The target is the archaeal ribonuclease VapC.

Target sequence: MVYVEGLRGLCLDTDILVDYLRGPSEVVMSLFRLALDKDVMLSTTVINAFEVWLGVFLAPEPDRISKPTEEFLNSLVILDLDYEAAKEAGRLMATLRRKGTVIDVRDLLAGCIAKRYGLPMVTRNLRHYLRIDGLRVLPPEVALESLEKL

Starting nanobody sequence: QVQLVETGGGLVQAGGSLRLSCAASGSPLSIYIMGWFRQAPGKEREFVATIGRRGGWTYYADSVKGRFTISRDNGKNMVYLQMHSLKPEDTAIYYCAANSKPFGLRVSNVDYWGQGTQVTVSS

A model of the two together, with the target as the first chain:
């Protein structure tokens, strides 16, 4: 388990990865630059990597964008789905279904991976993750403000 | 250009401890994410541990969590791997690795490798 006290690491949701790959917004560019400067781990999950690669292989010329995509993802820590995260995701899905709450299985798995590593999930899609108790969920602007305070 | 030289390998009984050292020359270590990888006979080189440029974060393979500790001393241009509770499965050549740009290390993104040091854990 990666120890994170304060904001020493971030887990990036698919929308942030796509923002970077398509020409980063000012906020995402600043987030990446400051994470480098402040020695903060940038990560994503294998679920998010799957979503990025799905988008690449659906694109009109996947070979043209595959290499830069792979280079970018190679620069991040890629968090695996281990047995304990899978078990927790199963437990949480069952609880949510009993309450009649709908959640995308990909969001649940990615969130449980981030939670397993004690990392906040950085996303513009806050509502996708707020049902995962114990997971910190930050918009990129808030994550950036947090890095500035380090 | 940085050159990396590992030391501290050897033969140890199961349950024992070793400390590996990686000495760097030619460039300050403070500009690199550093890590350790290992390669057992007949297997692919695998990730063991990585540490941020100033030691602000660490990340470990599941197989070594709780038993291994990566650390760095940028003033001495050194990276260390403290290994406890060693198992026969830990037998491998251990490599120090560096990259200046990423936020994590993988075999595919390592810019500089050491020559390796053998660790053998007897049962």
């Amino acid at each position: 388990m990666v120890y994170v006290e304060g904001l020493r690491g971030l887990c990036l949701d698919t929308d942030i990865l796509v923002d970077y790959l398509r020409g980063p917004s000012e906020v995402v560019m600043s987030l990446f630059r400051l994470a480098l400067d402040k020695d903060v781990m940038l990560s994503t999950t294998v679920i998010n990597a799957f979503e990025v690669w799905l988008g690449v292989f659906l694109a009109p010329e996947p070979d043209r964008i595959s290499k830069p995509t792979e280079e970018f993802l190679n620069s991040l820590v890629i968090l695996d789905l281990d047995y304990e995260a899978a078990k927790e995701a199963g437990r949480l899905m069952a609880t949510l279904r009993r309450k009649g709450t709908v959640i995308d299985v990909r969001d649940l798995l990615a969130g449980c991976i981030a939670k397993r590593y004690g990392l906040p999930m950085v996303t513009r899609n806050l509502r996708h993750y707020l049902r995962i108790d114990g997971l910190r969920v930050l918009p990129p602007e808030v994550a950036l403000e947090s890095l500035e305070k380090l | 250009q940085v050159q990396l030289v590992e030391t501290g390998g050897g033969l140890v009984q199961a349950g024992g401890s070793l400390r590996l050292s990686c000495a760097a020359s030619g460039s300050p270590l403070s500009i690199y994410i550093m890590g350790w990888f290992r390669q057992a006979p007949g297997k692919e080189r695998e990730f063991v541990a990585t540490i941020g440029r100033r030691g602000g974060w660490t990340y470990y393979a599941d197989s070594v969590k709780g038993r291994f500790t990566i650390s760095r001393d940028n003033g001495k241009n050194m990276v260390y791997l403290q290994m406890h509770s060693l198992k026969p499965e830990d037998t491998a050549i251990y490599y120090c690795a560096a990259n200046s740009k990423p936020f994590g290390l993988r075999v595919s993104n390592v810019d500089y490798w050491g020559q390796g040091t053998q660790v053998t854990v007897s049962s």

All structures here were modelled, and every effect on binding is a prediction rather than a measurement.

The first candidate, Phe103→Tyr/Gly104→Leu, was set against the starting design, and its predicted binding was far inferior. In the binder's CDR3 loop, Phe103 had nestled among target residues Phe32, Ala35, Leu36 and Leu42, while both positions made backbone hydrogen bonds to the main chain of target Ser75. The variant could not be placed reliably on the target, and neither substitution could be blamed alone.

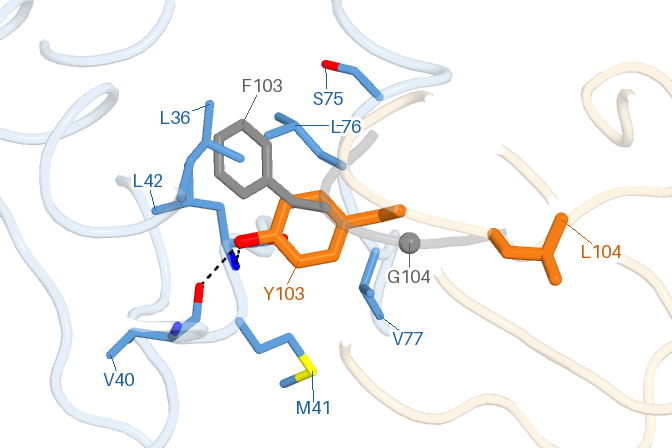
Phe103→Tyr/Gly104→Leu, with old side chains in gray, new ones in orange, and target residues including Leu36, Leu42 and Ser75 in blue. Here and below, any dashes link polar atoms that lie close in one sampled model; the text counts only contacts that most of the models share.

For Gly104→Tyr/Arg106→Tyr, predicted affinity fell steeply. Arg106, also in CDR3, had hydrogen-bonded to the side chain and backbone of target Asn74. Tyr106 merely rested against that residue, and Tyr104 grazed it without keeping the bond to target Ser75. The binder shifted and its Phe103 lost most of its hydrophobic partners, suggesting that the new rings did not fit together in the original arrangement.

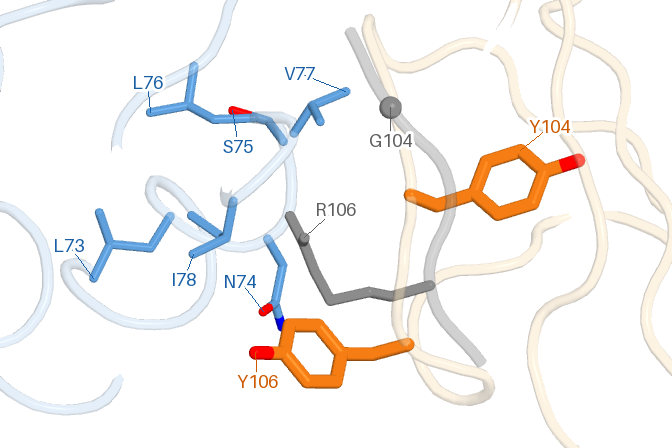
Gly104→Tyr/Arg106→Tyr beside the target stretch from Leu73 to Ile78.

The Tyr59→Glu candidate was predicted to bind much less strongly than the starting design. This CDR2 tyrosine had lain against target Val77, Leu79 and Tyr117, of which glutamate reached only Tyr117. The binder's Arg53 and Arg54 also lost packing contacts. A charged carboxylate was probably a poor replacement for a ring on this largely hydrophobic surface.

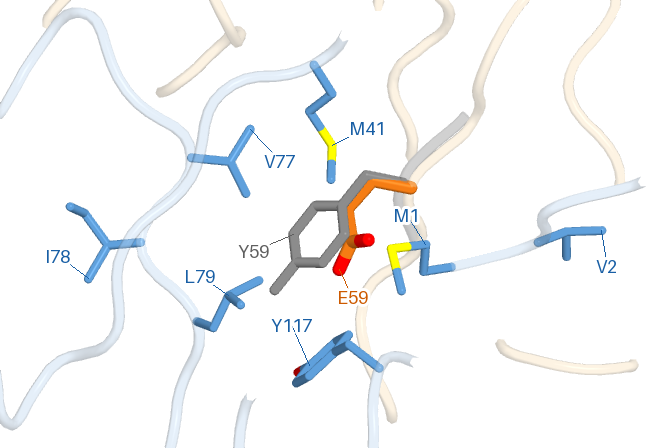
Tyr59→Glu with target residues including Val77, Leu79 and Tyr117.

When Asn109→Lys was compared with the starting design, its modelled binding was inferior. The CDR3 asparagine had hydrogen-bonded to the backbone of target Asn74, whereas lysine only leaned on that residue. The binder's Arg106 also lost its bond to the Asn74 side chain, so the short amide seemed better suited to this polar network.

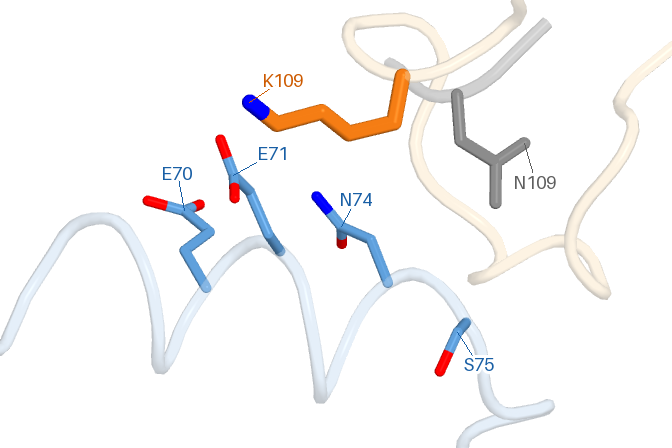
Asn109→Lys near target Glu70, Glu71, Asn74 and Ser75.

With Phe103→Tyr alone, computed affinity fell. Tyrosine kept the backbone bond to target Ser75 and still touched target Phe32, Leu36 and Leu42, but no longer Ala35. Its hydroxyl may have been costly to accommodate in a nonpolar pocket. The decline was smaller than in the first candidate, implying that Leu104 had added to the damage there.

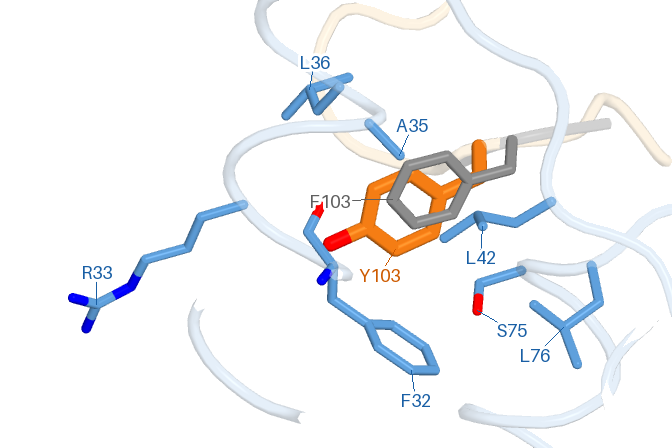
Phe103→Tyr among target Phe32, Ala35, Leu36 and Leu42.

The Trp57→Arg variant was expected to bind far less strongly than the starting design. In CDR2, the tryptophan had covered target Asp39, Val40 and Met41. With arginine, no dependable binding arrangement emerged, so its contacts could not be read. The broad indole ring probably supplied packing that a flexible, charged chain could not.

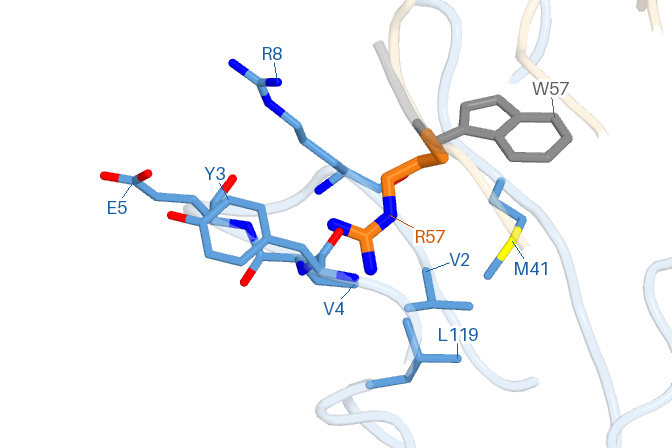
Trp57→Arg laid onto the earlier design's pose, near target Val4, Arg8 and Met41.

Set against the starting design, Arg53→Val/Arg106→Ser proved far inferior in predicted binding. Arg53 in CDR2 had rested on target Leu36 and bonded through its backbone to target Asp39, while Arg106 had held target Asn74. The variant had no trustworthy placement. Shortening both side chains may have removed support from both loops, but their separate effects remained unknown.

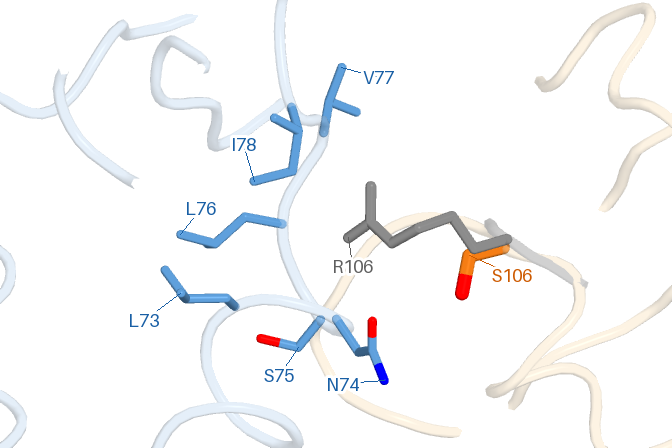
Arg106→Ser laid onto the earlier design's pose, beside target Asn74, Ser75 and Leu76.

For Arg54→Ser, predicted affinity stayed about level, and the substitution was not kept. The CDR2 arginine had hydrogen-bonded to the backbone of target Asp37 and lain against target Asp39. Serine retained the backbone bond to Asp39 and added one from its hydroxyl, while the binder's Gly55 lost its own. Gains and losses appeared to cancel.

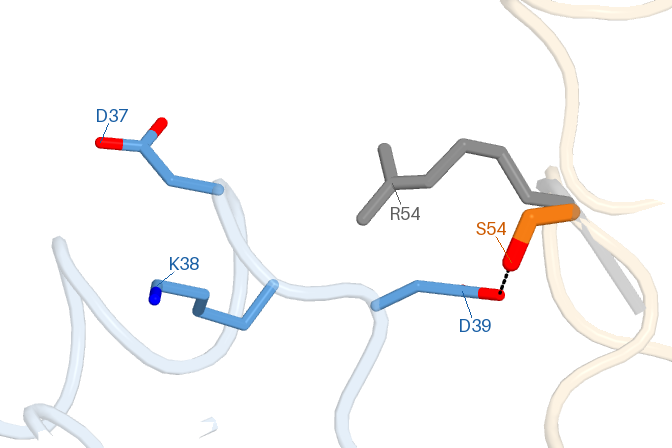
Arg54→Ser with target Asp37, Lys38 and Asp39.

The Gly55→Ile/Gly56→Ala candidate was computed to bind much more weakly than the starting design. Both CDR2 glycines had made backbone hydrogen bonds to target Asp39, but their replacements only brushed the target. The binder's Arg53 gained a salt bridge to Asp39 and Trp57 a bond to its backbone, yet Arg53 and Arg54 lost packing. One or both substitutions probably distorted the turn.

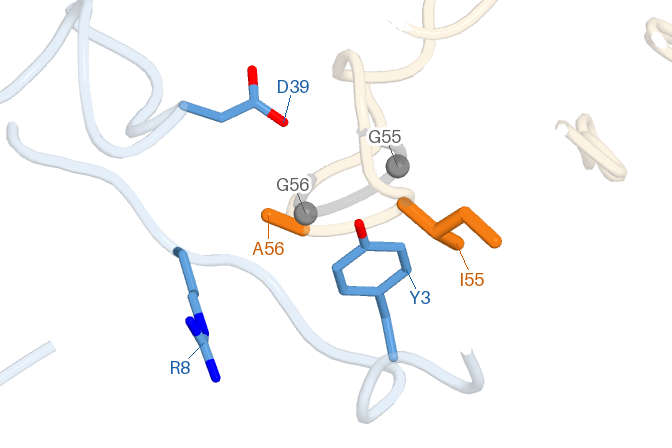
Gly55→Ile/Gly56→Ala near target Tyr3, Arg8 and Asp39.

Pro102→Tyr/Gly104→Asn was weighed against the starting design, and its predicted binding was superior. Tyr102 sat against target Ser75 as proline had. Asn104 preserved the backbone bond to Ser75 and also reached target Val77. That added contact may have helped offset losses elsewhere: binder Tyr59 left target Tyr117, and binder Arg106 and Ser108 lost bonds to the side chain of target Asn74. Neither substitution could be credited alone, and both were carried forward as the best design so far.

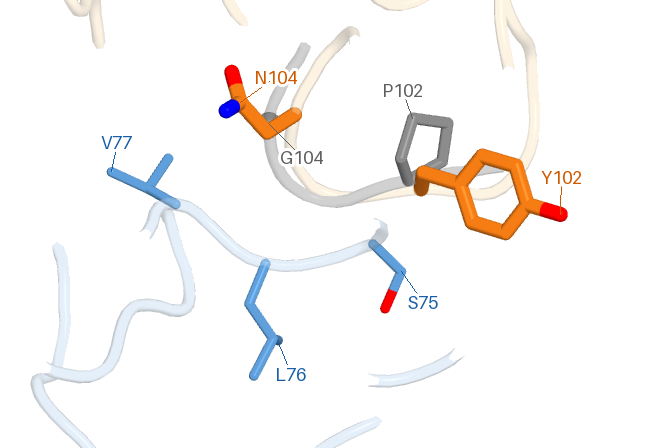
Pro102→Tyr/Gly104→Asn with target Ser75, Leu76 and Val77.

For Phe103→Leu, modelled affinity dropped sharply relative to the best design so far. Leucine maintained the backbone bond to target Ser75 and contact with target Leu36 and Leu42, but gave up Phe32, Ala35 and Leu76. Binder Arg106 also lost a bond to the backbone of target Leu76. Hydrophobicity alone seemed insufficient without the ring's size and shape.

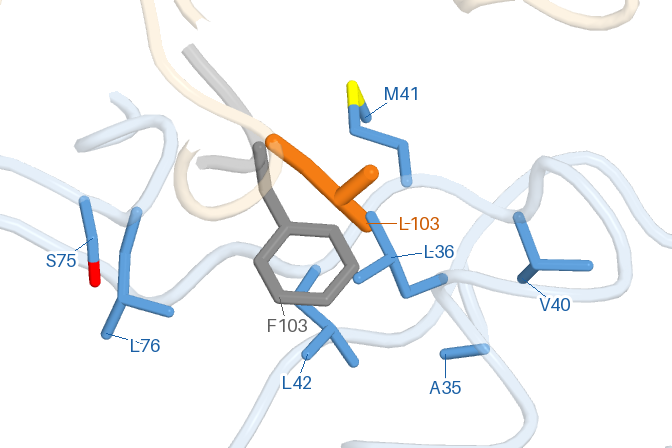
Phe103→Leu among target Ala35, Leu36, Leu42 and Leu76.

The Ser108→Gly variant was predicted to bind about as strongly as the best design so far, and was not adopted. By now this CDR3 serine only skimmed target Asn74, and glycine made no lasting contact. There was apparently little left to lose.

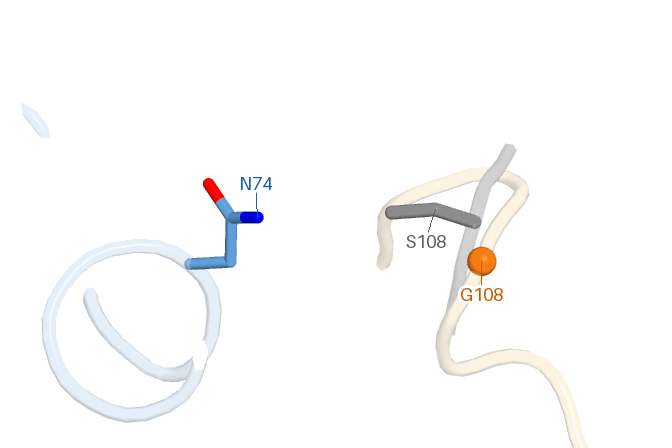
Ser108→Gly beside target Asn74.

Compared with the best design so far, Tyr102→Gln was essentially indistinguishable in computed binding, so tyrosine stayed. Either side chain lay against target Ser75, suggesting that an aromatic ring was unnecessary here. This did not settle whether the earlier gain had come from adding Asn104, removing Pro102, or both.

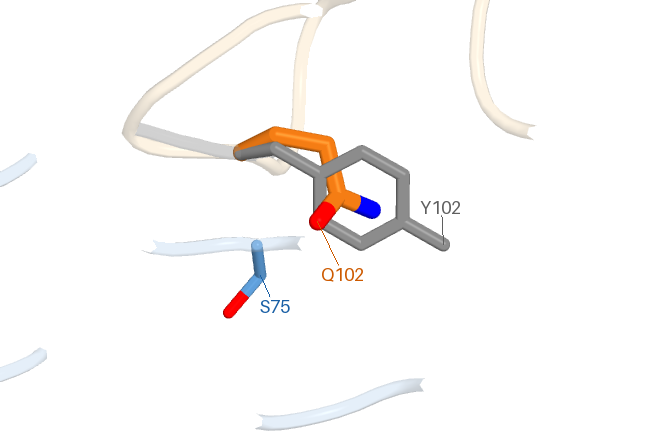
Tyr102→Gln beside target Ser75.

With Phe103→Val, predicted affinity fell a long way. Valine lost the hydrophobic pocket and sat against target Ser75, its backbone bond moving to target Asn74. The binder's Asn104 and Arg106 lost their bonds to the backbones of target Ser75 and Leu76, and new packing by binder Trp57 and Tyr59 did not compensate. The short, branched side chain seemed unable to anchor the loop.

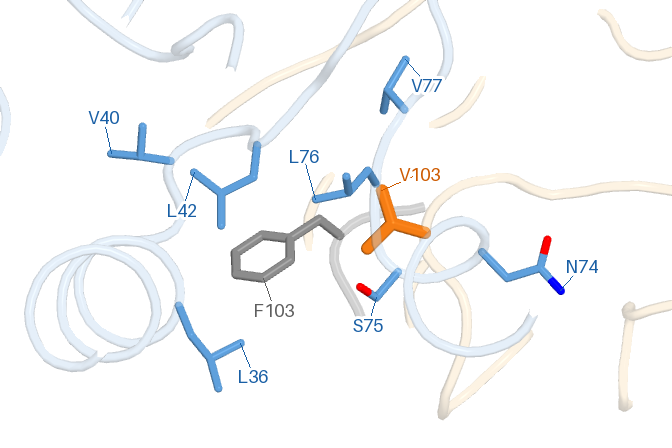
Phe103→Val with target Leu36, Leu42, Asn74 and Ser75.

The Gly56→Arg candidate was predicted to bind more strongly than the best design so far. Glycine had offered only a backbone bond to target Asp39. Arginine kept it, lay along Asp39, and hydrogen-bonded to the main chain of target Leu7, Lys38 and Asp39, while its own backbone also engaged target Arg8. Binder Arg54 gained contact with target Lys38, and binder Tyr59 bonded to the backbone of target Ile78. Arginine's reach and hydrogen-bond donors probably suited these exposed backbone groups, and it was carried forward.

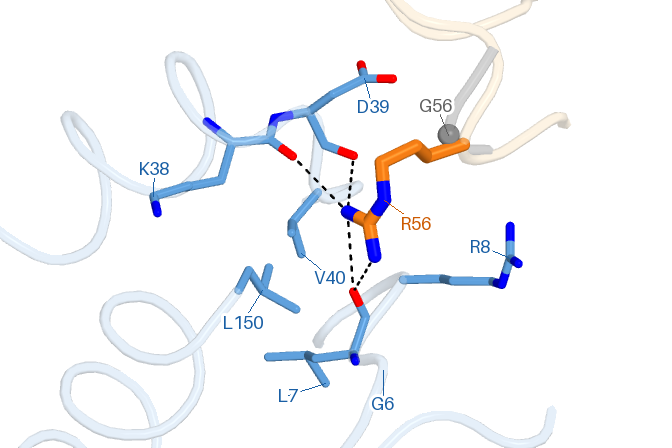
Gly56→Arg among target Leu7, Arg8, Lys38 and Asp39.

Arg56→Pro was set against this updated design, and its modelled binding was far inferior. Proline still touched target Asp39 but made none of arginine's hydrogen bonds, and neighbouring Gly55 in the binder lost its bond too. Proline lacks a backbone NH and restricts the chain, so it probably removed even what glycine had provided.

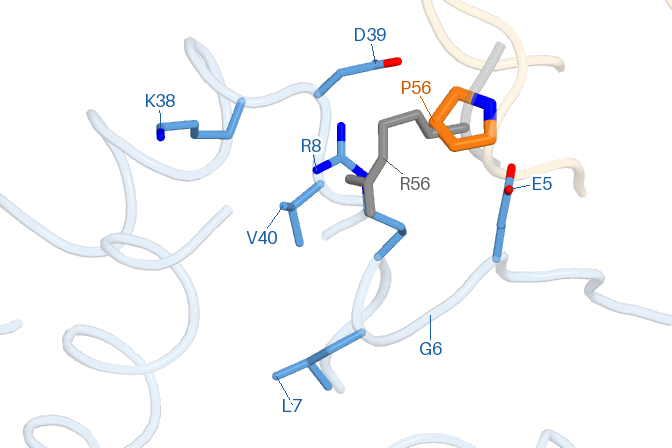
Arg56→Pro with target Leu7, Arg8, Lys38 and Asp39.

For Arg53→Glu, expected affinity declined steeply. Arginine had both lain against target Leu36 and hydrogen-bonded to its backbone, whereas glutamate retained only the main-chain bond to target Asp39. Glutamate's side chain cannot donate to a backbone carbonyl, and its charge may have been repelled by target Asp37 and Asp39.

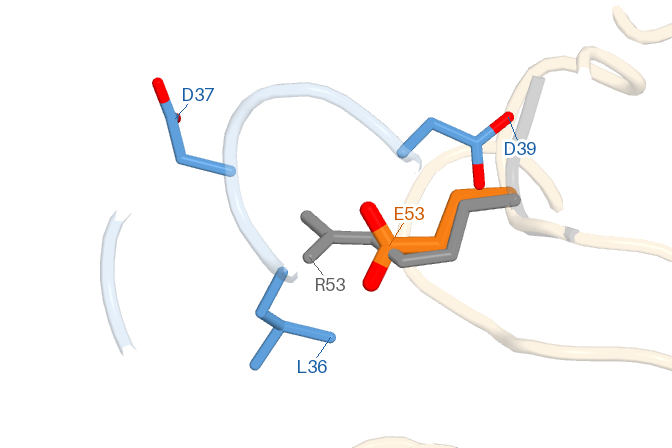
Arg53→Glu near target Leu36, Asp37 and Asp39.

The Asn104→Gln variant was computed to bind more strongly than the best design so far, and was kept. Both amides touched target Leu76 and Val77, and the backbone bond to target Ser75 persisted. Elsewhere, binder Arg106 gained a bond to the backbone of target Asn74, while binder Phe103 lost contact with target Phe32. These contacts did not clearly explain the gain.

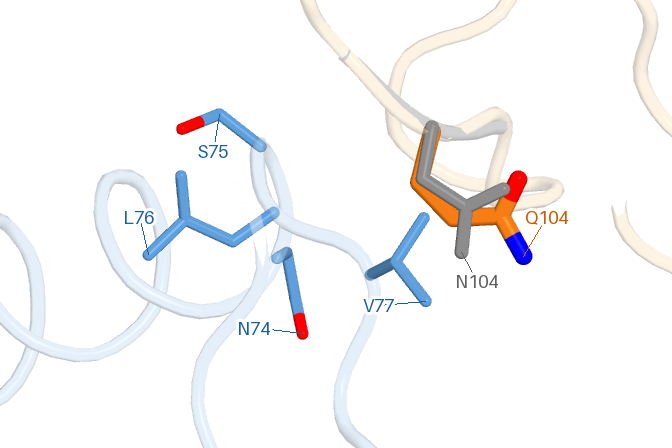
Asn104→Gln beside target Asn74, Ser75, Leu76 and Val77.

The best design overall carried Gly56→Arg/Pro102→Tyr/Gly104→Gln. Its interface was modelled with confidence, and its predicted binding was far stronger than that of the starting nanobody.

Final sequence: QVQLVETGGGLVQAGGSLRLSCAASGSPLSIYIMGWFRQAPGKEREFVATIGRRGRWTYYADSVKGRFTISRDNGKNMVYLQMHSLKPEDTAIYYCAANSKYFQLRVSNVDYWGQGTQVTVSS

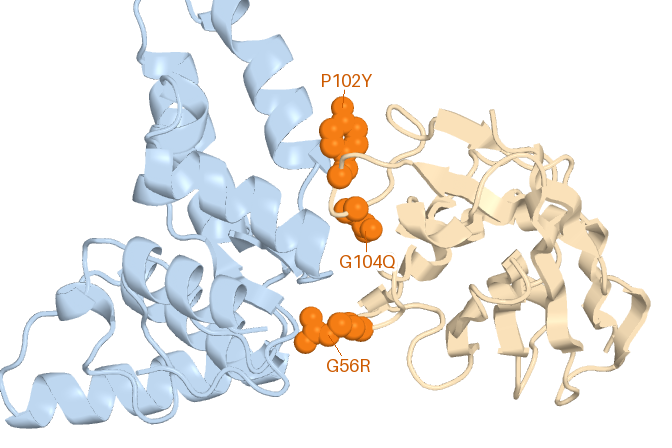
The whole final complex, with the target in pale blue, the binder in pale orange and the side chains that differ from the start as orange spheres.

The predictions favor a binder that combines aromatic packing with hydrogen bonds to the target's backbone. In CDR3, they favor phenylalanine at 103 for the pocket around target Ala35, Leu36, Leu42 and Leu76; tyrosine fared worse, and leucine and valine much worse. Position 104 did best with glutamine, lying against target Leu76 and Val77 with its backbone bond to Ser75 intact. Binder Arg106 and Asn109 supply hydrogen-bond donors for the backbone around target Asn74.

In CDR2, they favor arginines at 53 and 56 to reach the target's backbone around Leu36 to Asp39, tryptophan at 57 over target Val40 and Met41, and tyrosine at 59 against target Val77. Binder positions 54, 102 and 108 tolerated the single substitutions tried. The predictions argue against glutamate at 53 or 59, proline at 56, arginine at 57 and lysine at 109. Isoleucine at 55 and leucine or tyrosine at 104 also call for caution, although they were tried only alongside other substitutions.